# Mutating a nanobody against a DUF4307 domain-containing protein

The surface this nanobody covers is a patch of beta strands and a proline-containing loop on a DUF4307 domain-containing protein from Candidatus Phosphoribacter hodrii. It offers backbone to pair with, a few hydrophobic side chains and several acidic ones.

Target sequence: MSSQRPRITPGTGKWWALGIAFTLAFTGFASWKVLSVADQAIDVTLTAVSVVDDRTTVVTFDLHRPPAQAVVCTVQAQDQRKAVVGTVTVDLPPATERTTTHQVTVKTTTRAFTGLVHDCVRA

Starting nanobody: EVQLVESGGGLVQAGGSLRLSCAASGSIADFKFVGWYRQAPGKQRVVVASISSTGALTYSNSVKGRFTISRDNAKNTVYLQMNSLKPEDTAVYYCWLKDYGKPNYWGQGTQVTVSS

Co-folded model of the target and the binder:
Amino acid sequence: MSSQRPRITPGTGKWWALGIAFTLAFTGFASWKVLSVADQAIDVTLTAVSVVDDRTTVVTFDLHRPPAQAVVCTVQAQDQRKAVVGTVTVDLPPATERTTTHQVTVKTTTRAFTGLVHDCVRA
Amino acid sequence: EVQLVESGGGLVQAGGSLRLSCAASGSIADFKFVGWYRQAPGKQRVVVASISSTGALTYSNSVKGRFTISRDNAKNTVYLQMNSLKPEDTAVYYCWLKDYGKPNYWGQGTQVTVSS
Repeated sequence: MSSQRPRITPGTGKWWALGIAFTLAFTGFASWKVLSVADQAIDVTLTAVSVVDDRTTVVTFDLHRPPAQAVVCTVQAQDQRKAVVGTVTVDLPPATERTTTHQVTVKTTTRAFTGLVHDCVRA
Repeated sequence: EVQLVESGGGLVQAGGSLRLSCAASGSIADFKFVGWYRQAPGKQRVVVASISSTGALTYSNSVKGRFTISRDNAKNTVYLQMNSLKPEDTAVYYCWLKDYGKPNYWGQGTQVTVSS
């Protein structure tokens, strides 16, 4: 039958106010940090892979980055065992748009099964 | 100093095609990037397509699947094949070269107008 009500004592309100203020400040700071990191993120979306012949694979991807940011990407082609059979490092120019499409030809030592973008970093 | 001369612009109806050419007075094979920008009235100049020194192709999302960039290093010429043209493609198209730590080199531009 007992219900526990919070005790209300003189002076407790300032501790609640400090707790609320700290929580709002921390949440605001954390939100600002998350948004700042997301604005500077470089993301890649693989859109197509075409194995042209035993020595040539074409990898197409979308690059998402801050406008005017030049990027260097490492693009790989792999066989069925996931061994790298070709790799190339390419410079991608800055652009006004956040998202651009890129097509990279990878020369391979043997016929590839697939391709991927290993990483992209700021130039 | 490299000089750039664009050609192939003009008036075309929506759904039509044009091929732009950019002849360079020197070797384009040595430049880090060669390509095309465009500037619509009242807007900033934006990338359309480019080719890197390693052969990587870049396209703006607004033109992917419709435009194709190519080059002929022996002729020092860059081409832009524009298919399925839309009225929003109306702009001045500029040939562009970029090299290590140097300012951009621009052509004089060629007008492309797509009527609806």

Numbering runs sequentially along each chain rather than following an antibody scheme. All structures and mutation effects here are computed, and none is measured in an experiment.

At the start, the binder's CDR2 lies along a target strand: Leu57 and Tyr59 pair backbone to backbone with target Gln103 and Thr101, and Thr58 meets His102 between them. In CDR1, Lys32 forms a salt bridge with target Asp91, while Phe33 rests on Asp91, Leu92 and Pro93. The binder's framework reaches target Asp62, Thr101 and the loop around Thr96.

## Trial 1: threonine 58 to valine, tyrosine 59 to histidine

Mutating binder threonine 58 to valine and tyrosine 59 to histidine makes predicted affinity fall sharply. Thr58 lies against target Pro93 and His102 and hydrogen-bonds to the latter, whereas the variant has no reliable placement. Valine's lack of a hydroxyl is a plausible cause, since histidine could still supply Tyr59's backbone bond, but the pair cannot establish that.

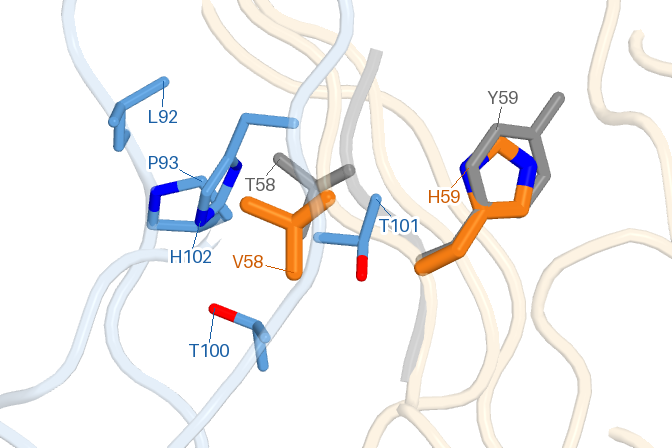
Threonine 58 to valine and tyrosine 59 to histidine are overlaid on the earlier pose near target Pro93, Thr101 and His102, with old side chains gray, new ones orange and target residues blue. Each close-up shows one of several predicted models, with close polar atoms joined by dashes; the discussion ignores those that don't recur across predictions.

## Trial 2: phenylalanine 33 to leucine, serine 50 to alanine

With phenylalanine 33 to leucine and serine 50 to alanine, the binder comes out far behind in the prediction. Phe33 covers target Asp91 through Pro93, while Ser50 in CDR2 only grazes Pro93. The variant's position is uncertain, but leucine may be a poor substitute for a broad, flat ring.

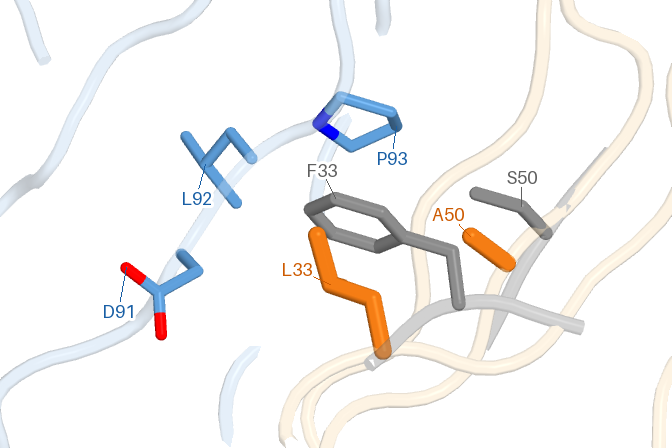
Phenylalanine 33 to leucine and serine 50 to alanine appear beside target Asp91, Leu92 and Pro93.

## Trial 3: leucine 57 to glycine, threonine 58 to glutamate

Changing leucine 57 to glycine and threonine 58 to glutamate brings a steep fall in predicted affinity. These CDR2 neighbors lean on target Gln103 and His102, and no dependable arrangement emerges without them. Glycine could loosen the paired backbone, while glutamate puts a long, charged side chain where a compact one fits.

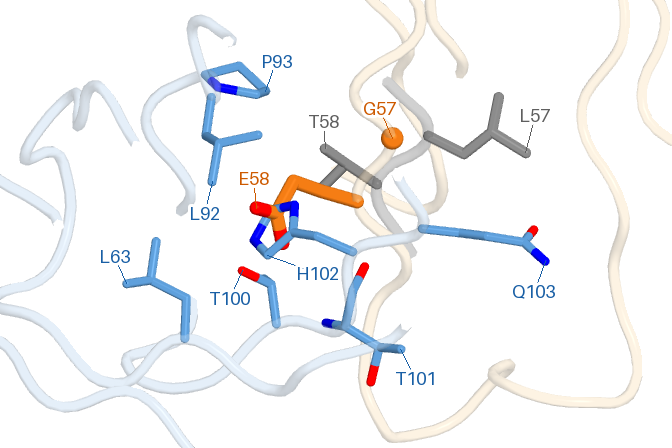
Leucine 57 to glycine and threonine 58 to glutamate are overlaid on the earlier pose by target His102 and Gln103.

## Trial 4: phenylalanine 33 to tyrosine, leucine 57 to glutamate

Phenylalanine 33 to tyrosine with leucine 57 to glutamate leaves the binder far behind the running best in the prediction. The new contacts cannot be read reliably. Tyrosine's hydroxyl may not fit against target Asp91 through Pro93, or glutamate may cover target Gln103 less well than leucine.

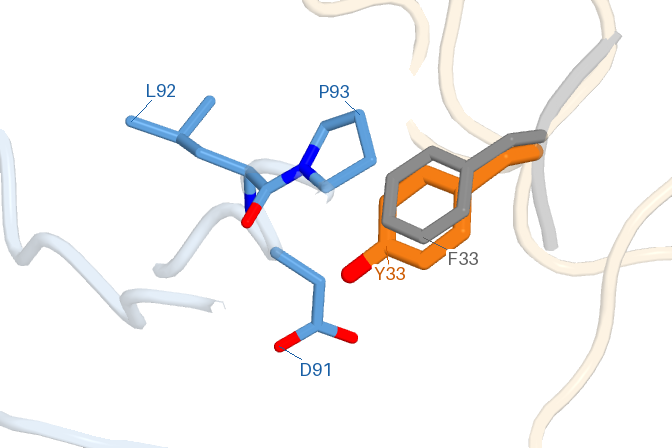
Phenylalanine 33 to tyrosine is shown with target Asp91, Leu92 and Pro93.

## Trial 5: threonine 58 to serine, lysine 98 to arginine

After threonine 58 to serine and lysine 98 to arginine, predicted affinity falls a long way, and the docking becomes uncertain. Binder Lys98, in CDR3, has no lasting target contact. Serine retains a hydroxyl for target His102, so threonine's methyl group may matter too, although an indirect effect of arginine remains possible.

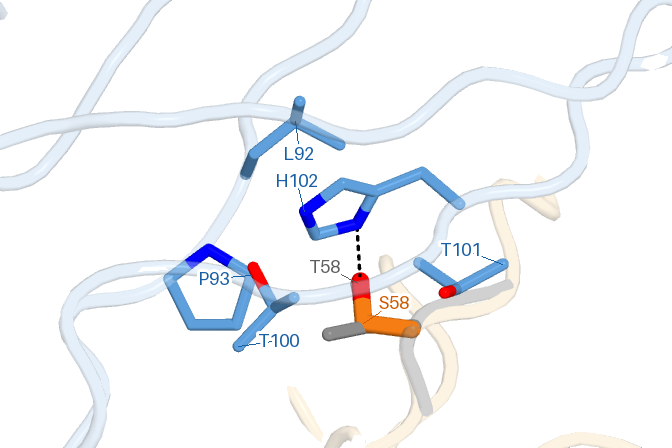
Threonine 58 to serine appears near target Pro93 and His102.

## Trial 6: threonine 58 to lysine

On its own, threonine 58 to lysine causes a large fall in predicted affinity. Threonine's contacts with target Pro93 and His102 give way to a complex that cannot be modelled with confidence. This isolates binder position 58 as sensitive, probably because a long, charged chain cannot reproduce that close fit.

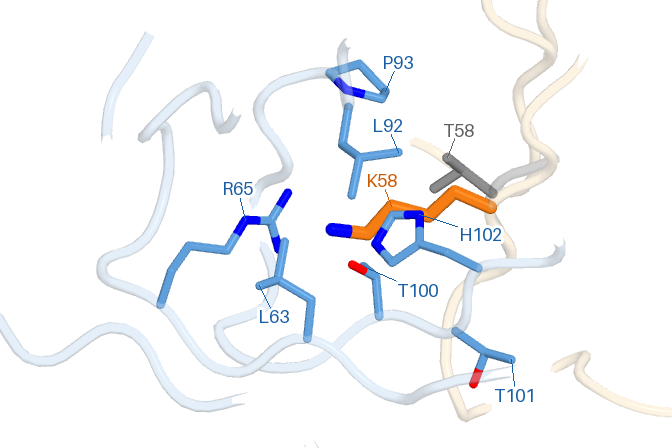
Threonine 58 to lysine is overlaid on the earlier pose near target Arg65, Pro93 and His102.

## Trial 7: phenylalanine 31 to tyrosine, threonine 54 to glutamine

With phenylalanine 31 to tyrosine and threonine 54 to glutamine, the binder comes out ahead in the prediction. In CDR2, Thr54 only brushes target Thr89 and Val90. Gln54 settles against Val90 and hydrogen-bonds to both the backbone and side chain of target Asp91, helped by its longer reach and an amide that can donate and accept.

Binder position 31, in CDR1, has no persistent contact before or after. Glutamine is therefore the likelier contributor, though neither mutation is tested alone. Both carry forward into the new running best.

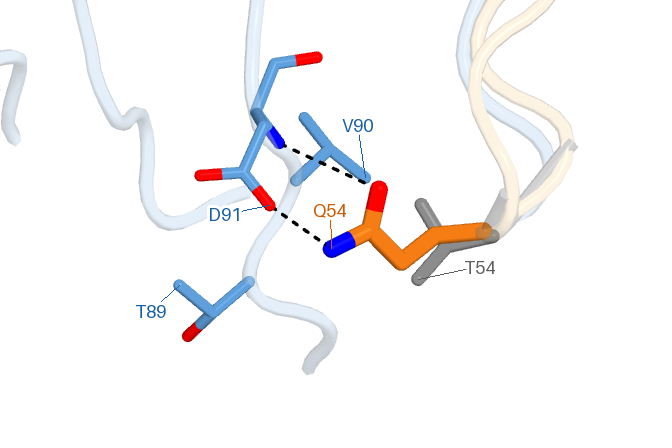
Threonine 54 to glutamine is shown beside target Thr89, Val90 and Asp91.

## Trial 8: threonine 58 to asparagine, tyrosine 59 to arginine

Combining threonine 58 to asparagine with tyrosine 59 to arginine makes predicted affinity fall heavily. The original residues hold target His102 and Thr101, and the variant finds no convincing placement. Asparagine can hydrogen-bond, but perhaps with unsuitable geometry, and arginine's added charge may also contribute.

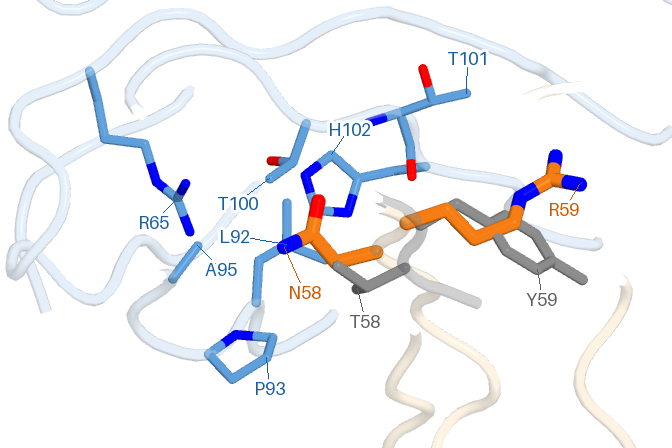
Threonine 58 to asparagine and tyrosine 59 to arginine are overlaid on the earlier pose near target Thr101 and His102.

## Trial 9: serine 52 to proline, threonine 58 to valine

The variant carrying serine 52 to proline and threonine 58 to valine lands far behind in the prediction, with its binding mode unresolved. Binder Ser52 merely skims target Asp91, but proline could distort the CDR2 backbone. Valine, meanwhile, removes the hydroxyl available to target His102.

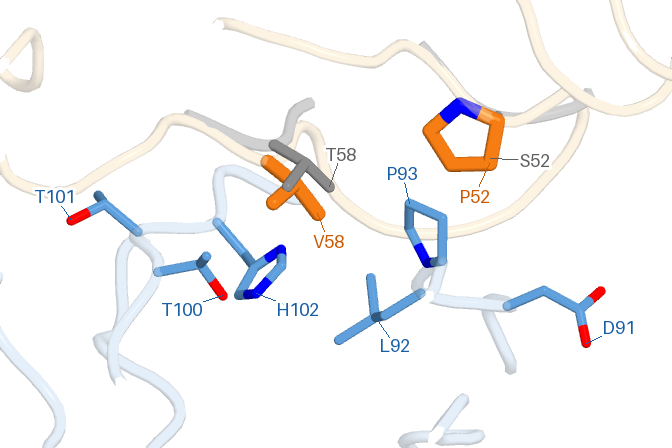
Serine 52 to proline and threonine 58 to valine are overlaid on the earlier pose near target Asp91 and His102.

## Trial 10: asparagine 104 to aspartate

Mutating asparagine 104 to aspartate makes predicted affinity rise. This binder CDR3 position gains a negative charge but has no stable target contact in either form. Elsewhere, binder Thr58 stops resting on target Pro93 while keeping its hold on His102. The contacts do not explain the gain. Asp104 joins Tyr31 and Gln54 in the running best.

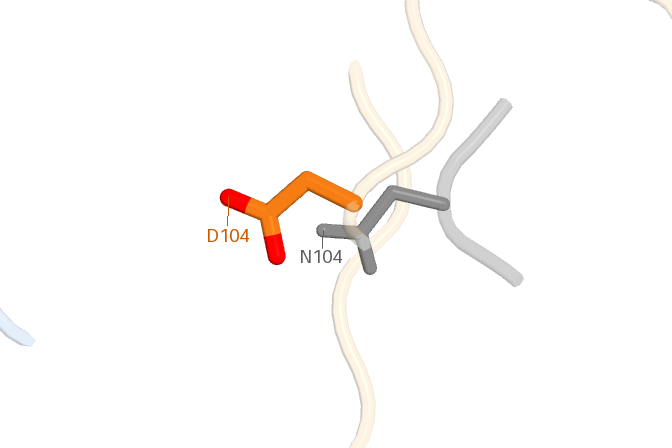
Asparagine 104 to aspartate is shown, with no target residue close enough to draw.

## Trial 11: glutamine 54 to phenylalanine

Glutamine 54 to phenylalanine puts the binder far behind in the prediction. Gln54 sits against target Val90 and hydrogen-bonds to Asp91, whereas the variant cannot be placed reliably. A phenyl ring is bulkier and cannot replace those bonds, which suggests that this spot prefers a polar partner despite the nearby valine.

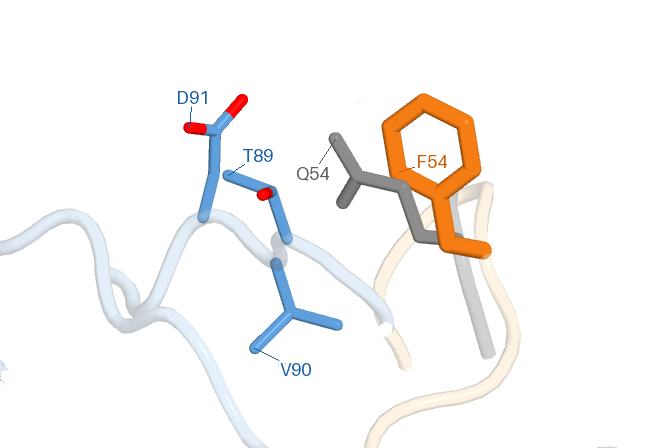
Glutamine 54 to phenylalanine appears with target Thr89, Val90 and Asp91.

## Trial 12: lysine 32 to glutamine, phenylalanine 33 to histidine

With lysine 32 to glutamine and phenylalanine 33 to histidine, predicted affinity falls steeply. The binder docks differently, giving up Lys32's salt bridge to target Asp91 and Phe33's seat on Asp91 through Pro93. Gln32 now grazes target Asp62 and Thr99, while His33 lies on target Thr45 and hydrogen-bonds to Asp62. Removing the charge and the hydrophobic ring together may leave CDR1 without an anchor at its original site.

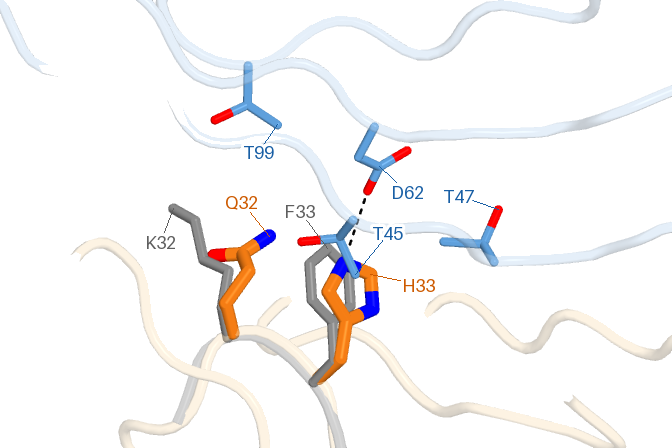
Lysine 32 to glutamine and phenylalanine 33 to histidine appear near target Thr45, Asp62 and Thr99, with the old binder overlaid on the new pose.

## Trial 13: proline 103 to arginine

Proline 103 to arginine leaves predicted affinity about level. Neither residue at this binder CDR3 position consistently touches the target. Binder Thr58 regains target Pro93, but Lys32 loses its salt bridge to target Asp91, and a backbone hydrogen bond from binder Val47 to target Thr96 disappears. These shifts may offset each other or simply matter little. The running best keeps proline.

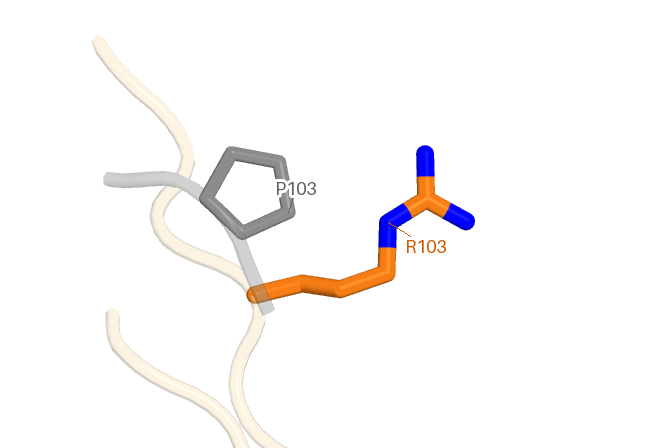
Proline 103 to arginine is shown, with no target residue within drawing range.

## Trial 14: aspartate 30 to glutamine

Changing aspartate 30 to glutamine yields roughly a tie in the prediction. Neither side chain at this CDR1 position engages the target steadily, which may be why removing the charge makes little difference. The mutation is not carried forward.

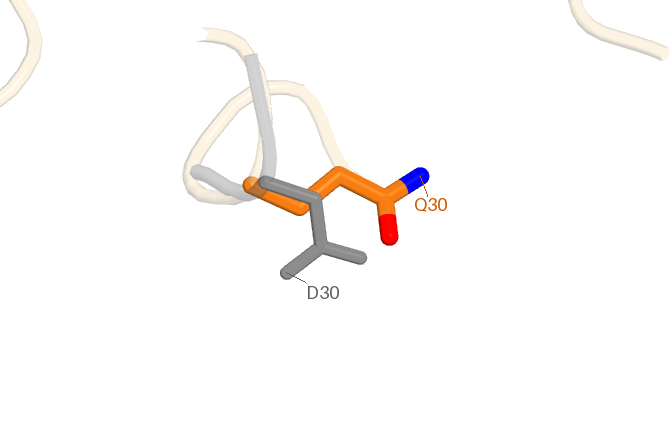
Aspartate 30 to glutamine is shown, with no target residue near enough to include.

## Trial 15: serine 50 to glutamate, threonine 58 to glutamine

Serine 50 to glutamate plus threonine 58 to glutamine comes out far behind in the prediction. Binder Ser50 lightly touches target Pro93 and Thr58 bonds to target His102, but the variant has no trustworthy arrangement. Both replacements are longer, so either could crowd the space between CDR2 and the target.

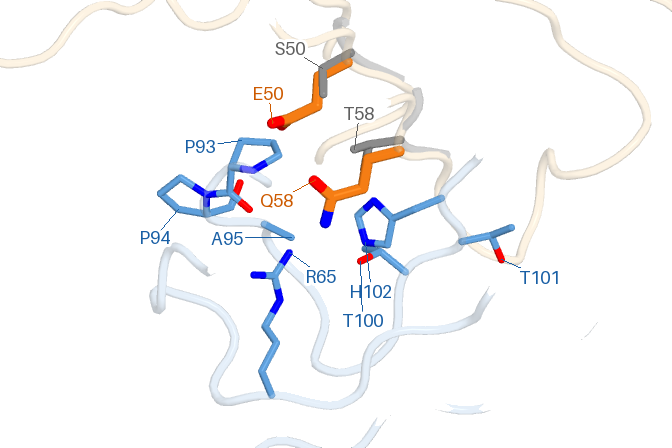
Serine 50 to glutamate and threonine 58 to glutamine are overlaid on the earlier pose near target Pro93 and His102.

## Trial 16: serine 52 to tryptophan

After serine 52 to tryptophan, predicted affinity falls sharply. Serine makes only glancing contact with target Asp91, and the variant's placement is unclear. A position with little contact can still be short of room: the large indole may clash with the target or disturb the shape of CDR2.

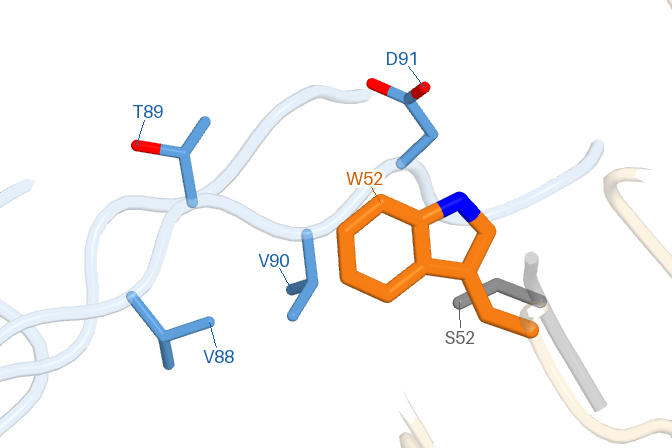
Serine 52 to tryptophan appears alongside target Val88 through Asp91.

## Trial 17: phenylalanine 33 to isoleucine

The single mutation phenylalanine 33 to isoleucine comes out far behind in the prediction. Ile33 still meets target Asp91 and Pro93 but loses phenylalanine's contact with Leu92. Hydrophobicity alone seems insufficient, and a flat, nonpolar ring may be needed to span this stretch. The paired trials containing leucine, tyrosine and histidine here are consistent with that reading.

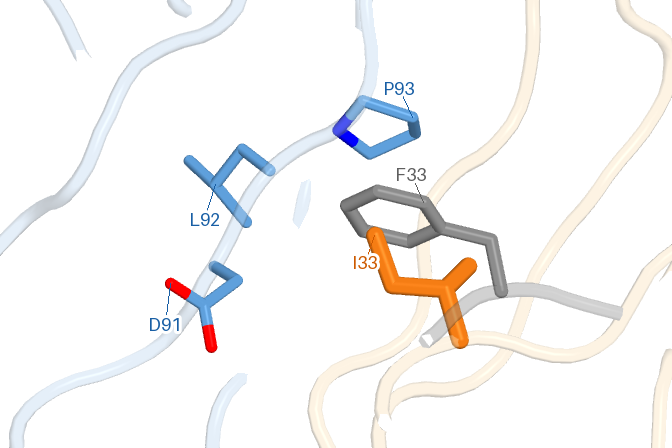
Phenylalanine 33 to isoleucine is shown against target Asp91, Leu92 and Pro93.

## Trial 18: threonine 58 to valine

With threonine 58 to valine alone, predicted affinity falls by a wide margin, and no reliable binding mode remains. This is an informative comparison because valine nearly matches threonine's shape, with a methyl replacing the hydroxyl. The hydrogen bond to target His102 is thus the likely missing ingredient.

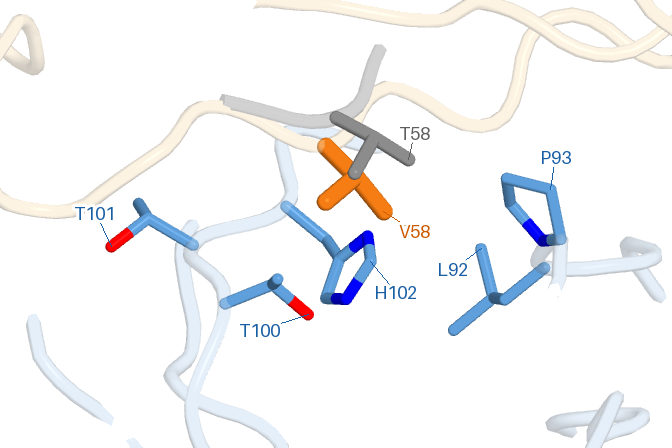
Threonine 58 to valine is overlaid on the earlier pose beside target Pro93 and His102.

## Trial 19: threonine 58 to isoleucine

Threonine 58 to isoleucine places the binder far behind in the prediction, with its contacts undefined. Isoleucine shares threonine's beta branching but adds bulk and has no hydroxyl to offer target His102. As with valine, branching apparently cannot substitute for the polar contact.

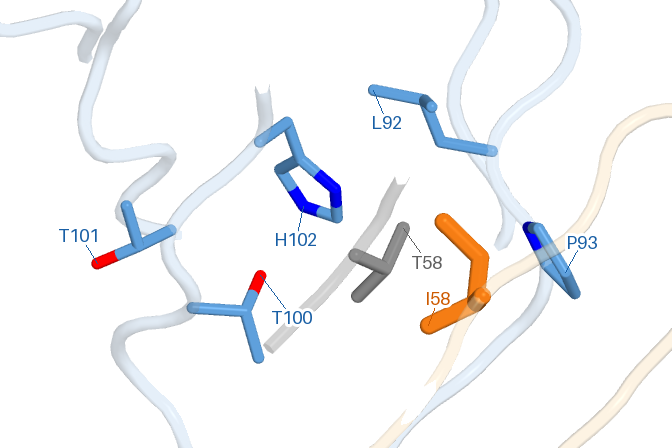
Threonine 58 to isoleucine appears near target Pro93, Thr101 and His102.

## The resulting design

The overall best is the design from trial 10, carrying phenylalanine 31 to tyrosine, threonine 54 to glutamine and asparagine 104 to aspartate. It comes out far ahead of the start in the prediction, and its interface is modelled with confidence.

Final nanobody: EVQLVESGGGLVQAGGSLRLSCAASGSIADYKFVGWYRQAPGKQRVVVASISSQGALTYSNSVKGRFTISRDNAKNTVYLQMNSLKPEDTAVYYCWLKDYGKPDYWGQGTQVTVSS

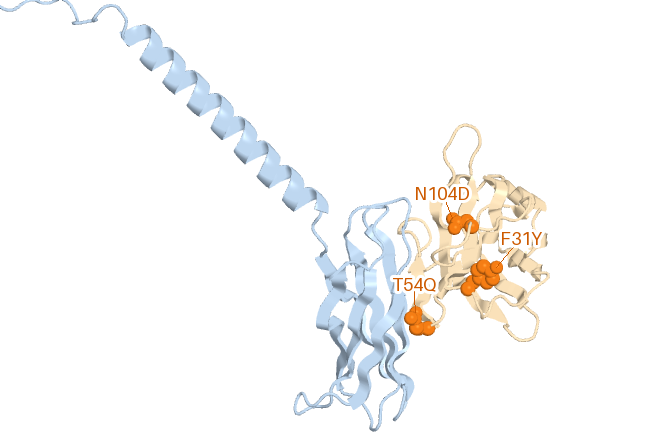
The whole final complex shows the target in pale blue, the binder in pale orange and the side chains that differ from the start as orange spheres.

## What this target wants from a binder

The predictions favor a CDR2 whose backbone pairs with target Thr101 and Gln103, with threonine at binder position 58 addressing His102. Its compact shape and hydroxyl appear to matter together. Valine, isoleucine and lysine each cost a great deal of predicted affinity on their own, and every paired mutation involving this position also fares badly.

Along target Val90 through Pro93, the predictions favor phenylalanine at binder position 33 and a long, polar side chain such as glutamine at 54, the latter seen only alongside Tyr31. Binder Lys32 complements target Asp91, although one variant loses that salt bridge at no clear cost. Aspartate is preferred at binder position 104 for reasons the contacts do not reveal.

The framework completes the modelled interface, with binder Val46, Val47 and Asn61 along the target loop and Lys64 forming a salt bridge with target Asp62. These positions are untested by mutation.

The predictions argue against replacing binder Thr58, trading Phe33 for an aliphatic side chain, or putting bulky aromatics at positions 52 and 54. They favor keeping the close-fitting core intact and extending polar contacts at its edge.